The target is Ribonuclease J 2 from an Erysipelothrix species, possibly a single domain of it.

Target sequence: MIDGNDNSDISSFVLKDREVLSKDGAIIVGIIINFNTKEVIGGPDVQSRGLIYLKDADYIVKEVGNILEETIKEAVNEKRFENMAVRMEAKERITRYLLKETGKRPMILPTIVEVNIND

Starting minibinder: SPYSPERRRELFEAQAKLLAAWIALQPEGEPIDVLIHFGGRRYRSRERGGRPAEEVLEALRRVVANN

The predicted pose of the binder on its target:
Amino acid sequence: MIDGNDNSDISSFVLKDREVLSKDGAIIVGIIINFNTKEVIGGPDVQSRGLIYLKDADYIVKEVGNILEETIKEAVNEKRFENMAVRMEAKERITRYLLKETGKRPMILPTIVEVNIND
Amino acid sequence: SPYSPERRRELFEAQAKLLAAWIALQPEGEPIDVLIHFGGRRYRSRERGGRPAEEVLEALRRVVANN
């Protein structure tokens, strides 16, 4: 039965078609922050997938992490931190940096984990 | 969320792995309340520092699978 909202079950086939991995691979960059203060307490951590090679480019890996961290700190200082918005801003900044430095356009997947540590 | 289910799963796995590795490095027994923002939802878990990362990772997977 096809009704305008077909088709999540058939959609496992369709979901494969909906997202194509970037030719230049993907970069996952993550950081852990304190839920209350928004201070960085873990990471940044940078991982690559696919065709992008970061093994011999330590400065690039470091700068990718730095951009995420800076984007967070700027948003916190400006009292505008919102997890999704900051991740999207960081994605844009890292994309531009990598295009400039490497000529490549990997898919950028930023993550910000918030934890409450305390007592 | 603008991401496919497969992409959302990749993001969750990366977050969970990062968090699990970090928790394993914290002082043993440190109480840690985790809040994961994923797919427009928030997932909560209580973890303890110093536990093996693989155990924490599996616990985090169950939190999301059960919600």

Every structure and outcome here is computed rather than measured, with binding predicted from a model's score for the interface.

The first candidate pairs A14R with Q15V and is inferior to the starting design by the score. In the binder's first helix, A14 rests against target I28, and Q15 lies across target T111 and V113. After the swaps, the model cannot place the binder reliably. A long, charged arginine may fit poorly beside I28, and β-branched valine is a weak helix former, but either swap could be responsible.

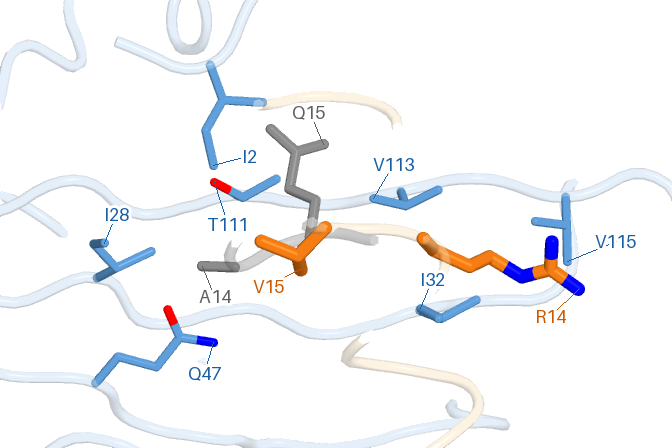
Q15V and A14R near target I28, T111 and V113, with old side chains in gray, new ones in orange and target residues in blue. Each close-up shows one of several predicted models, with close polar atoms joined by dashes; some don't hold up in repeat predictions, and the text doesn't count them.

With S4T, the modelled interface deteriorates. Binder S4 sits in the loop before the first helix and makes no lasting contact with the target, yet threonine leaves the binding pose uncertain. The contacts do not explain this.

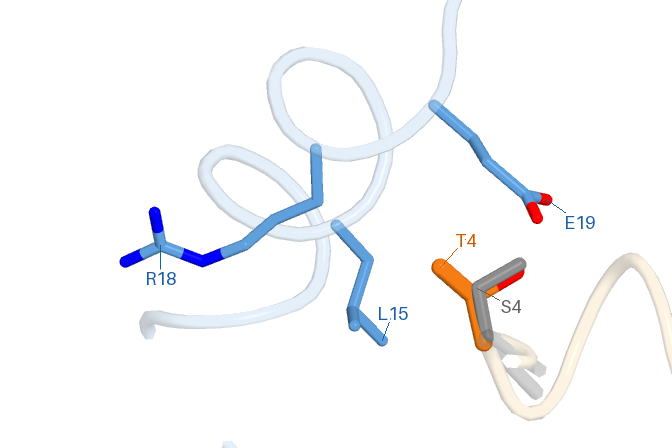
S4T laid onto the earlier pose, near target L15, R18 and E19.

Combining L11M and L35T gives a candidate that is superior by the score. In the binder's helix, L11 touches target L109, while the longer, more flexible methionine reaches T111 as well. On the binder's first strand, threonine gives up leucine's packing against target F35 and E114 but keeps the backbone hydrogen bond to E114. Threonine suits β-strands, so both swaps could plausibly help. This becomes the working design.

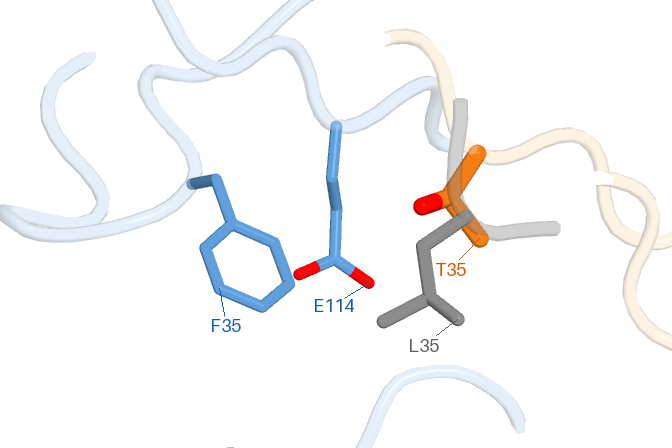
L35T beside target F35 and E114.

I32Y makes the modelled interface deteriorate sharply. Binder I32 is a strand residue lying against target V115, and with tyrosine there, no dependable pose emerges. A compact aliphatic side chain probably fits this hydrophobic spot better than a large ring tipped with a hydroxyl.

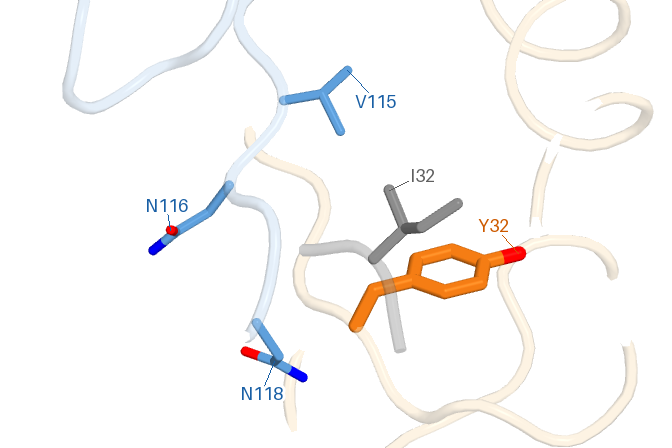
I32Y near target V115, N116 and N118.

The candidate carrying L18I and T35E is inferior by the score. Binder L18 reaches from the helix to target G30, I31, I32 and D45, while T35 pairs with the backbone of target E114. With both replaced, the binder's placement becomes uncertain. Isoleucine branches closer to the backbone and may fill leucine's space badly, and glutamate could be repelled by target E114. The two effects cannot be separated.

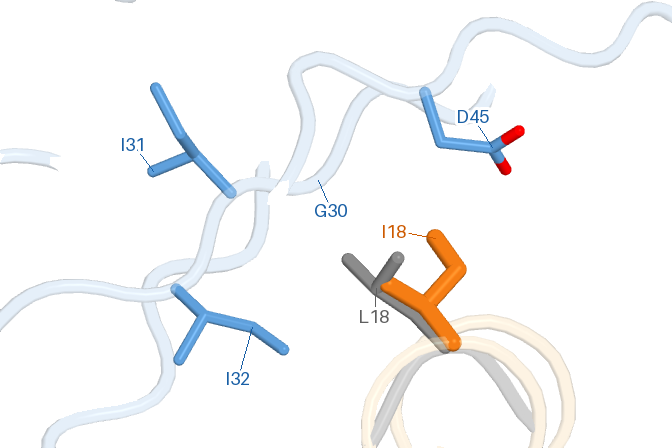
L18I laid onto the earlier pose, with target G30, I31, I32 and D45.

Y3M together with E10T is far inferior by the score. Although it lies in a loop, binder Y3 does a good deal, packing against target M107 and L109 and hydrogen bonding to K91 and the backbone of I108. Binder E10 only grazes target I28, R49 and L109. The model finds no trustworthy pose for this candidate. Methionine lacks tyrosine's ring and hydroxyl, a likely cost, though removing the negative charge near target R49 may matter too.

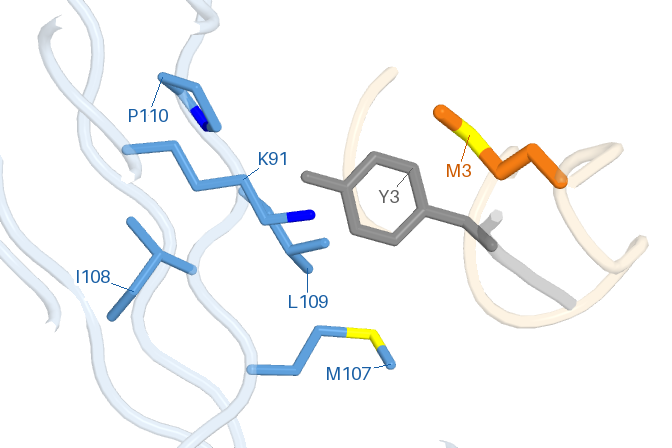
Y3M laid onto the earlier pose, near target K91, M107, I108 and L109.

With P2N and R7V, the modelled interface improves. Binder P2 only brushes target R18, and asparagine holds no regular contact. In the helix, valine keeps arginine's packing against target M107 and L109 and adds D17. The pose also shifts, and binder E10 forms a salt bridge with target R49. A small nonpolar residue at position 7 may let the helix settle differently, though neither swap is tested alone. Both enter the working design.

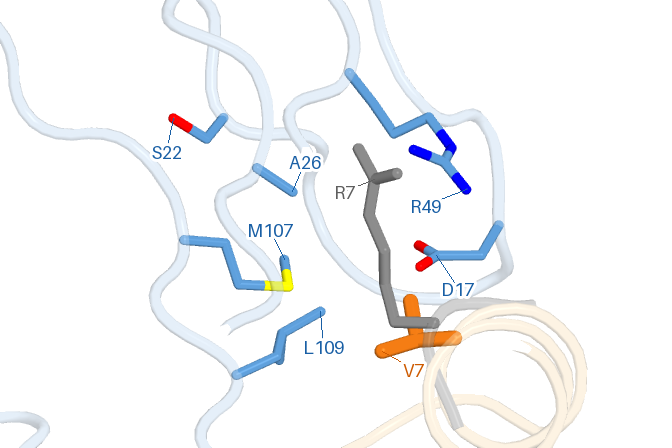
R7V with target D17, R49, M107 and L109.

E30Q is superior by the score and is also kept. On the binder's first strand, E30 lies against target I117 but brings its negative charge close to target D119. Glutamine is nearly the same size and neutral. It preserves the I117 contact and adds a hydrogen bond to the backbone of target N118. Relief of repulsion and the new bond are the likely reasons for the gain.

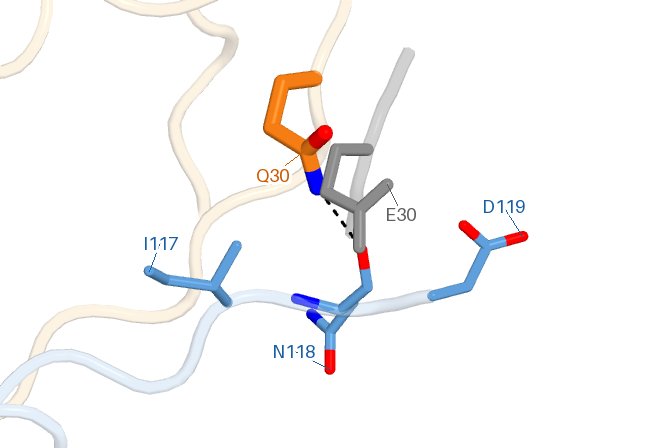
E30Q beside target I117, N118 and D119.

The modelled interface improves with E47L, which joins the working design. Position 47 is on the binder's second strand, and neither glutamate nor leucine touches the target consistently. Elsewhere, binder V34 now meets target V115. The effect may be indirect, through the binder's own sheet, but the contacts leave the cause open.

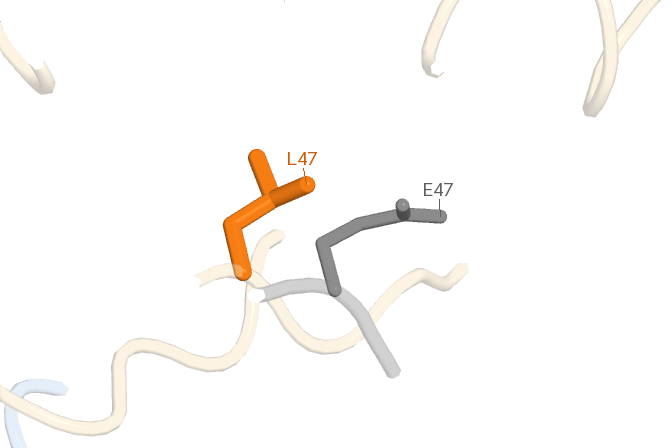
E47L, with no target residue close enough to be drawn.

A14L with W22Y makes the modelled interface deteriorate greatly. Leucine extends alanine's contact with target I28 to V29, G30, D45 and Q47. Tyrosine keeps tryptophan's packing against target I32, I41, V115 and I117, but loses the hydrogen bond to the I41 backbone.

Contacts also change along the helix. Binder E10 gains target I28, Q15 hydrogen bonds to target T111, and L19 moves from target V113 to I32. Meanwhile, binder V7 loses target M107, and L18 loses target D45. Extra bulk at 14 may displace the helix, or the smaller ring at 22 may anchor it less well. In either case, touching more residues does not guarantee a better predicted fit.

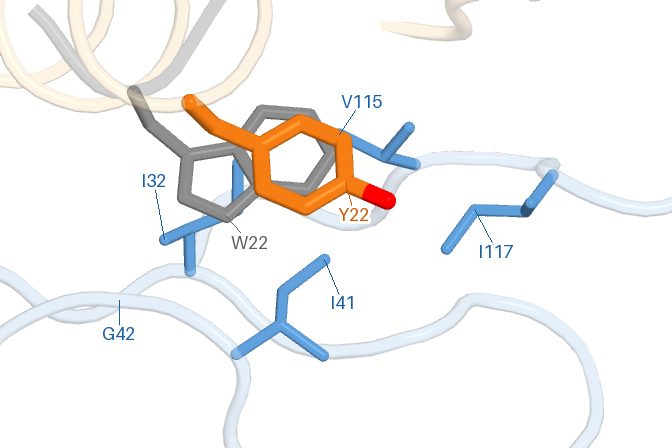
W22Y among target I32, I41, G42, V115 and I117.

P5Y and M11E yield a candidate that is far inferior by the score. Binder position 5, early in the helix, has no regular target contact as either residue. Glutamate at 11 loses methionine's packing against target L109 and only skims P110 and T111. A charge on this largely nonpolar surface is the likelier problem, though P5Y may contribute. A new hydrogen bond from binder H37 to target N83 does not make up the difference.

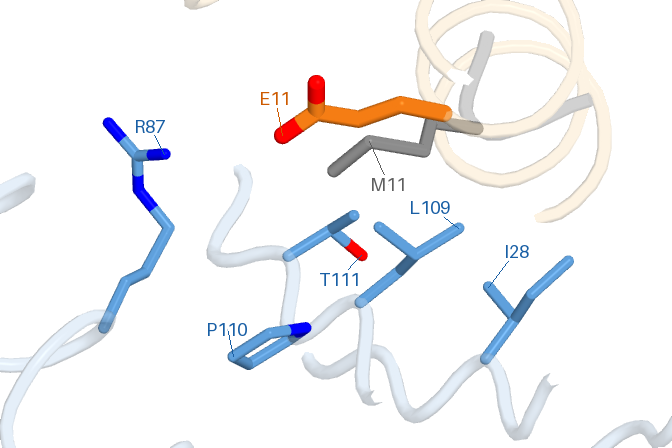
M11E near target L109, P110 and T111.

M11L, which restores the starting residue, is inferior by the score. Both side chains lie against target L109, so the contacts do not account for the difference. Methionine's flexibility may let it follow the surface more closely. This single swap also suggests that L11M contributed when it arrived with L35T.

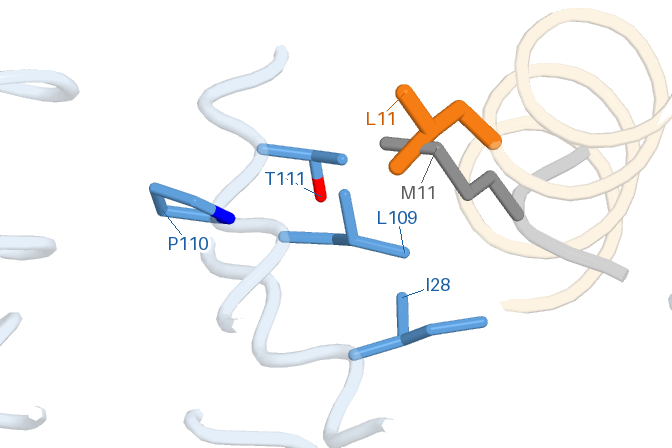
M11L near target I28, L109, P110 and T111.

With V34A, the modelled interface improves. On the binder's first strand, valine presses against target V115, whereas alanine makes only glancing contact with E114 and V115. However, binder I36 now packs against target V113. Trimming the side chain may let the strand sit more snugly farther along. The working design takes on A34.

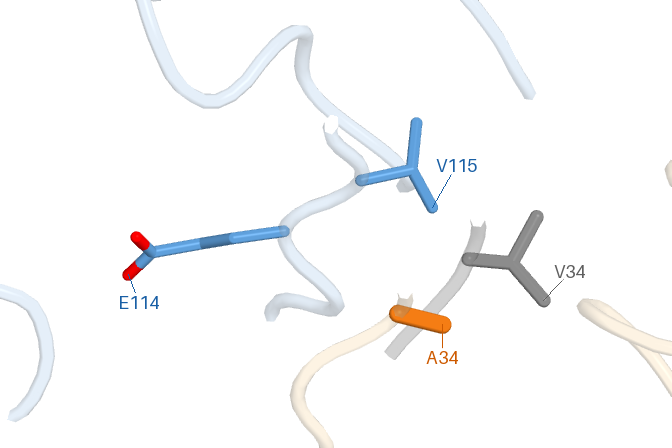
V34A beside target E114 and V115.

The pairing of Q15L and H37F is inferior by the score. Leucine on the binder's helix touches target T111 and V113, just as glutamine does. Phenylalanine on the strand keeps histidine's packing against target N83 and E114, but its ring cannot make the hydrogen bond to N83. Binder Y3 gains target M107, while I36 loses target V113. The missing bond and the lost strand contact may explain the decline, although neither swap can be singled out.

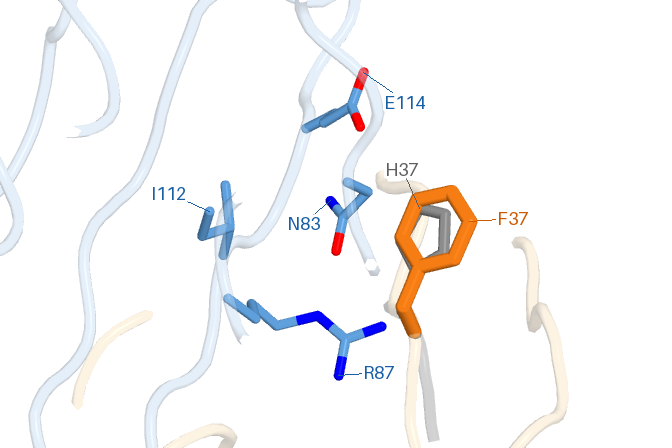
H37F near target N83, R87, I112 and E114.

G40R leaves the score essentially unchanged and is not carried forward. The glycine, in a binder loop, has no persistent target contact. Arginine reaches target M84, and the backbone of binder G39 hydrogen bonds to target R87. These peripheral contacts appear to add little, or are offset by the loss of glycine's flexibility.

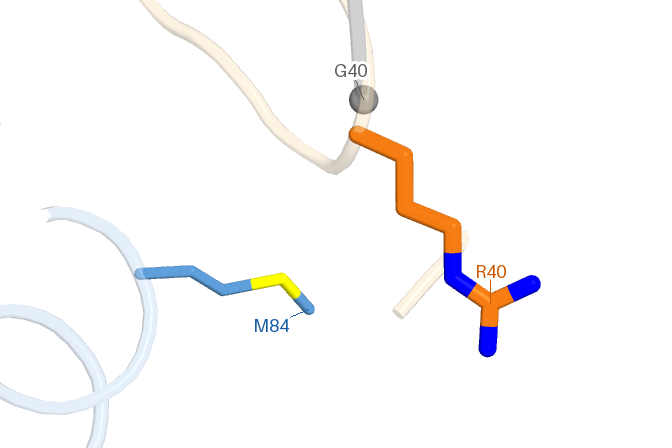
G40R beside target M84.

With F38Y, the modelled interface holds about level, and the working design keeps phenylalanine. Neither ring at this position on the binder's first strand engages the target regularly, so the added hydroxyl presumably has little to act on.

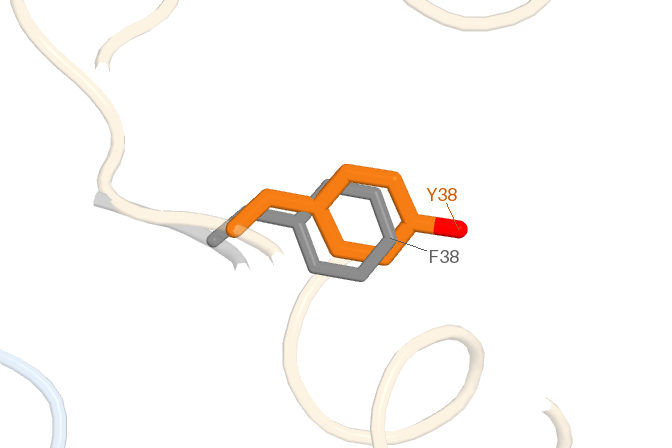
F38Y, with the old binder laid onto the new pose and no target residue close enough to be drawn.

K17R is comparable by the score and is not adopted. Lysine on the binder's helix sits near the like-charged target R49 in the starting design, but has no stable contact in the working design. Arginine has none either and keeps the same charge, which fits the neutral result.

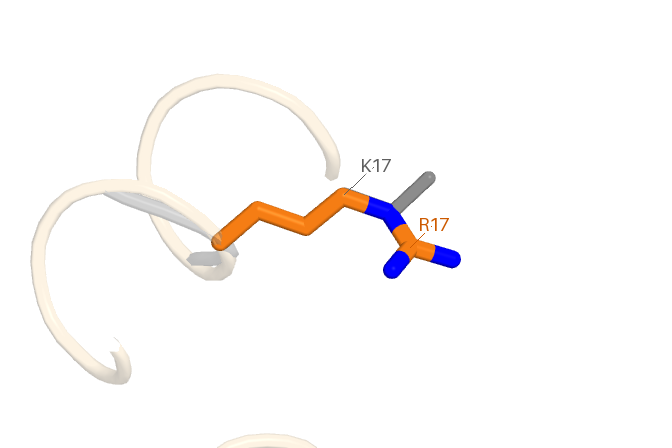
K17R, with the old binder laid onto the new pose and no target residue close enough to be drawn.

The best design overall is the working design reached with V34A, carrying P2N, R7V, L11M, E30Q, V34A, L35T and E47L. It is far superior to the start by the score, and its interface is predicted with confidence.

Final minibinder: SNYSPEVRREMFEAQAKLLAAWIALQPEGQPIDATIHFGGRRYRSRLRGGRPAEEVLEALRRVVANN

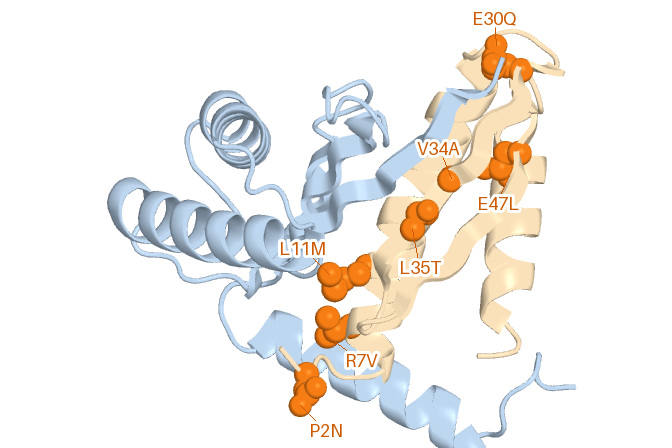
The final complex, with the target in pale blue, the binder in pale orange and side chains that differ from the start as orange spheres.

The predictions favor a binder that covers the target's hydrophobic strands with a helix and pairs a strand alongside them. On the helical side, Y3, V7 and M11 gather around target L109, with methionine preferred to leucine at 11, and E10 supplies a negative charge for target R49. A small A14 faces target I28, Q15 and L19 cover target V113, and leucine at 18 lies over target G30 to I32. W22 offers both a broad ring and a hydrogen bond to the backbone of target I41.

On the strand, binder P31, D33 and T35 make backbone hydrogen bonds to target N118, N116 and E114. The predictions favor neutral glutamine at 30 near target D119, aliphatic isoleucine at 32 against target V115, and alanine at 34, which accompanies packing of I36 against target V113. Histidine at 37 provides a polar partner for target N83. Leucine at 47 is favored without direct contact, while the swaps tried at 17, 38 and 40 make little difference.

The clearest things to avoid are a negative charge at 30, tyrosine at 32 and, for unclear reasons, threonine at 4. Paired swaps also argue, less firmly, against bulk at 14, glutamate at 11 or 35, and replacing Y3, L18, W22 or H37.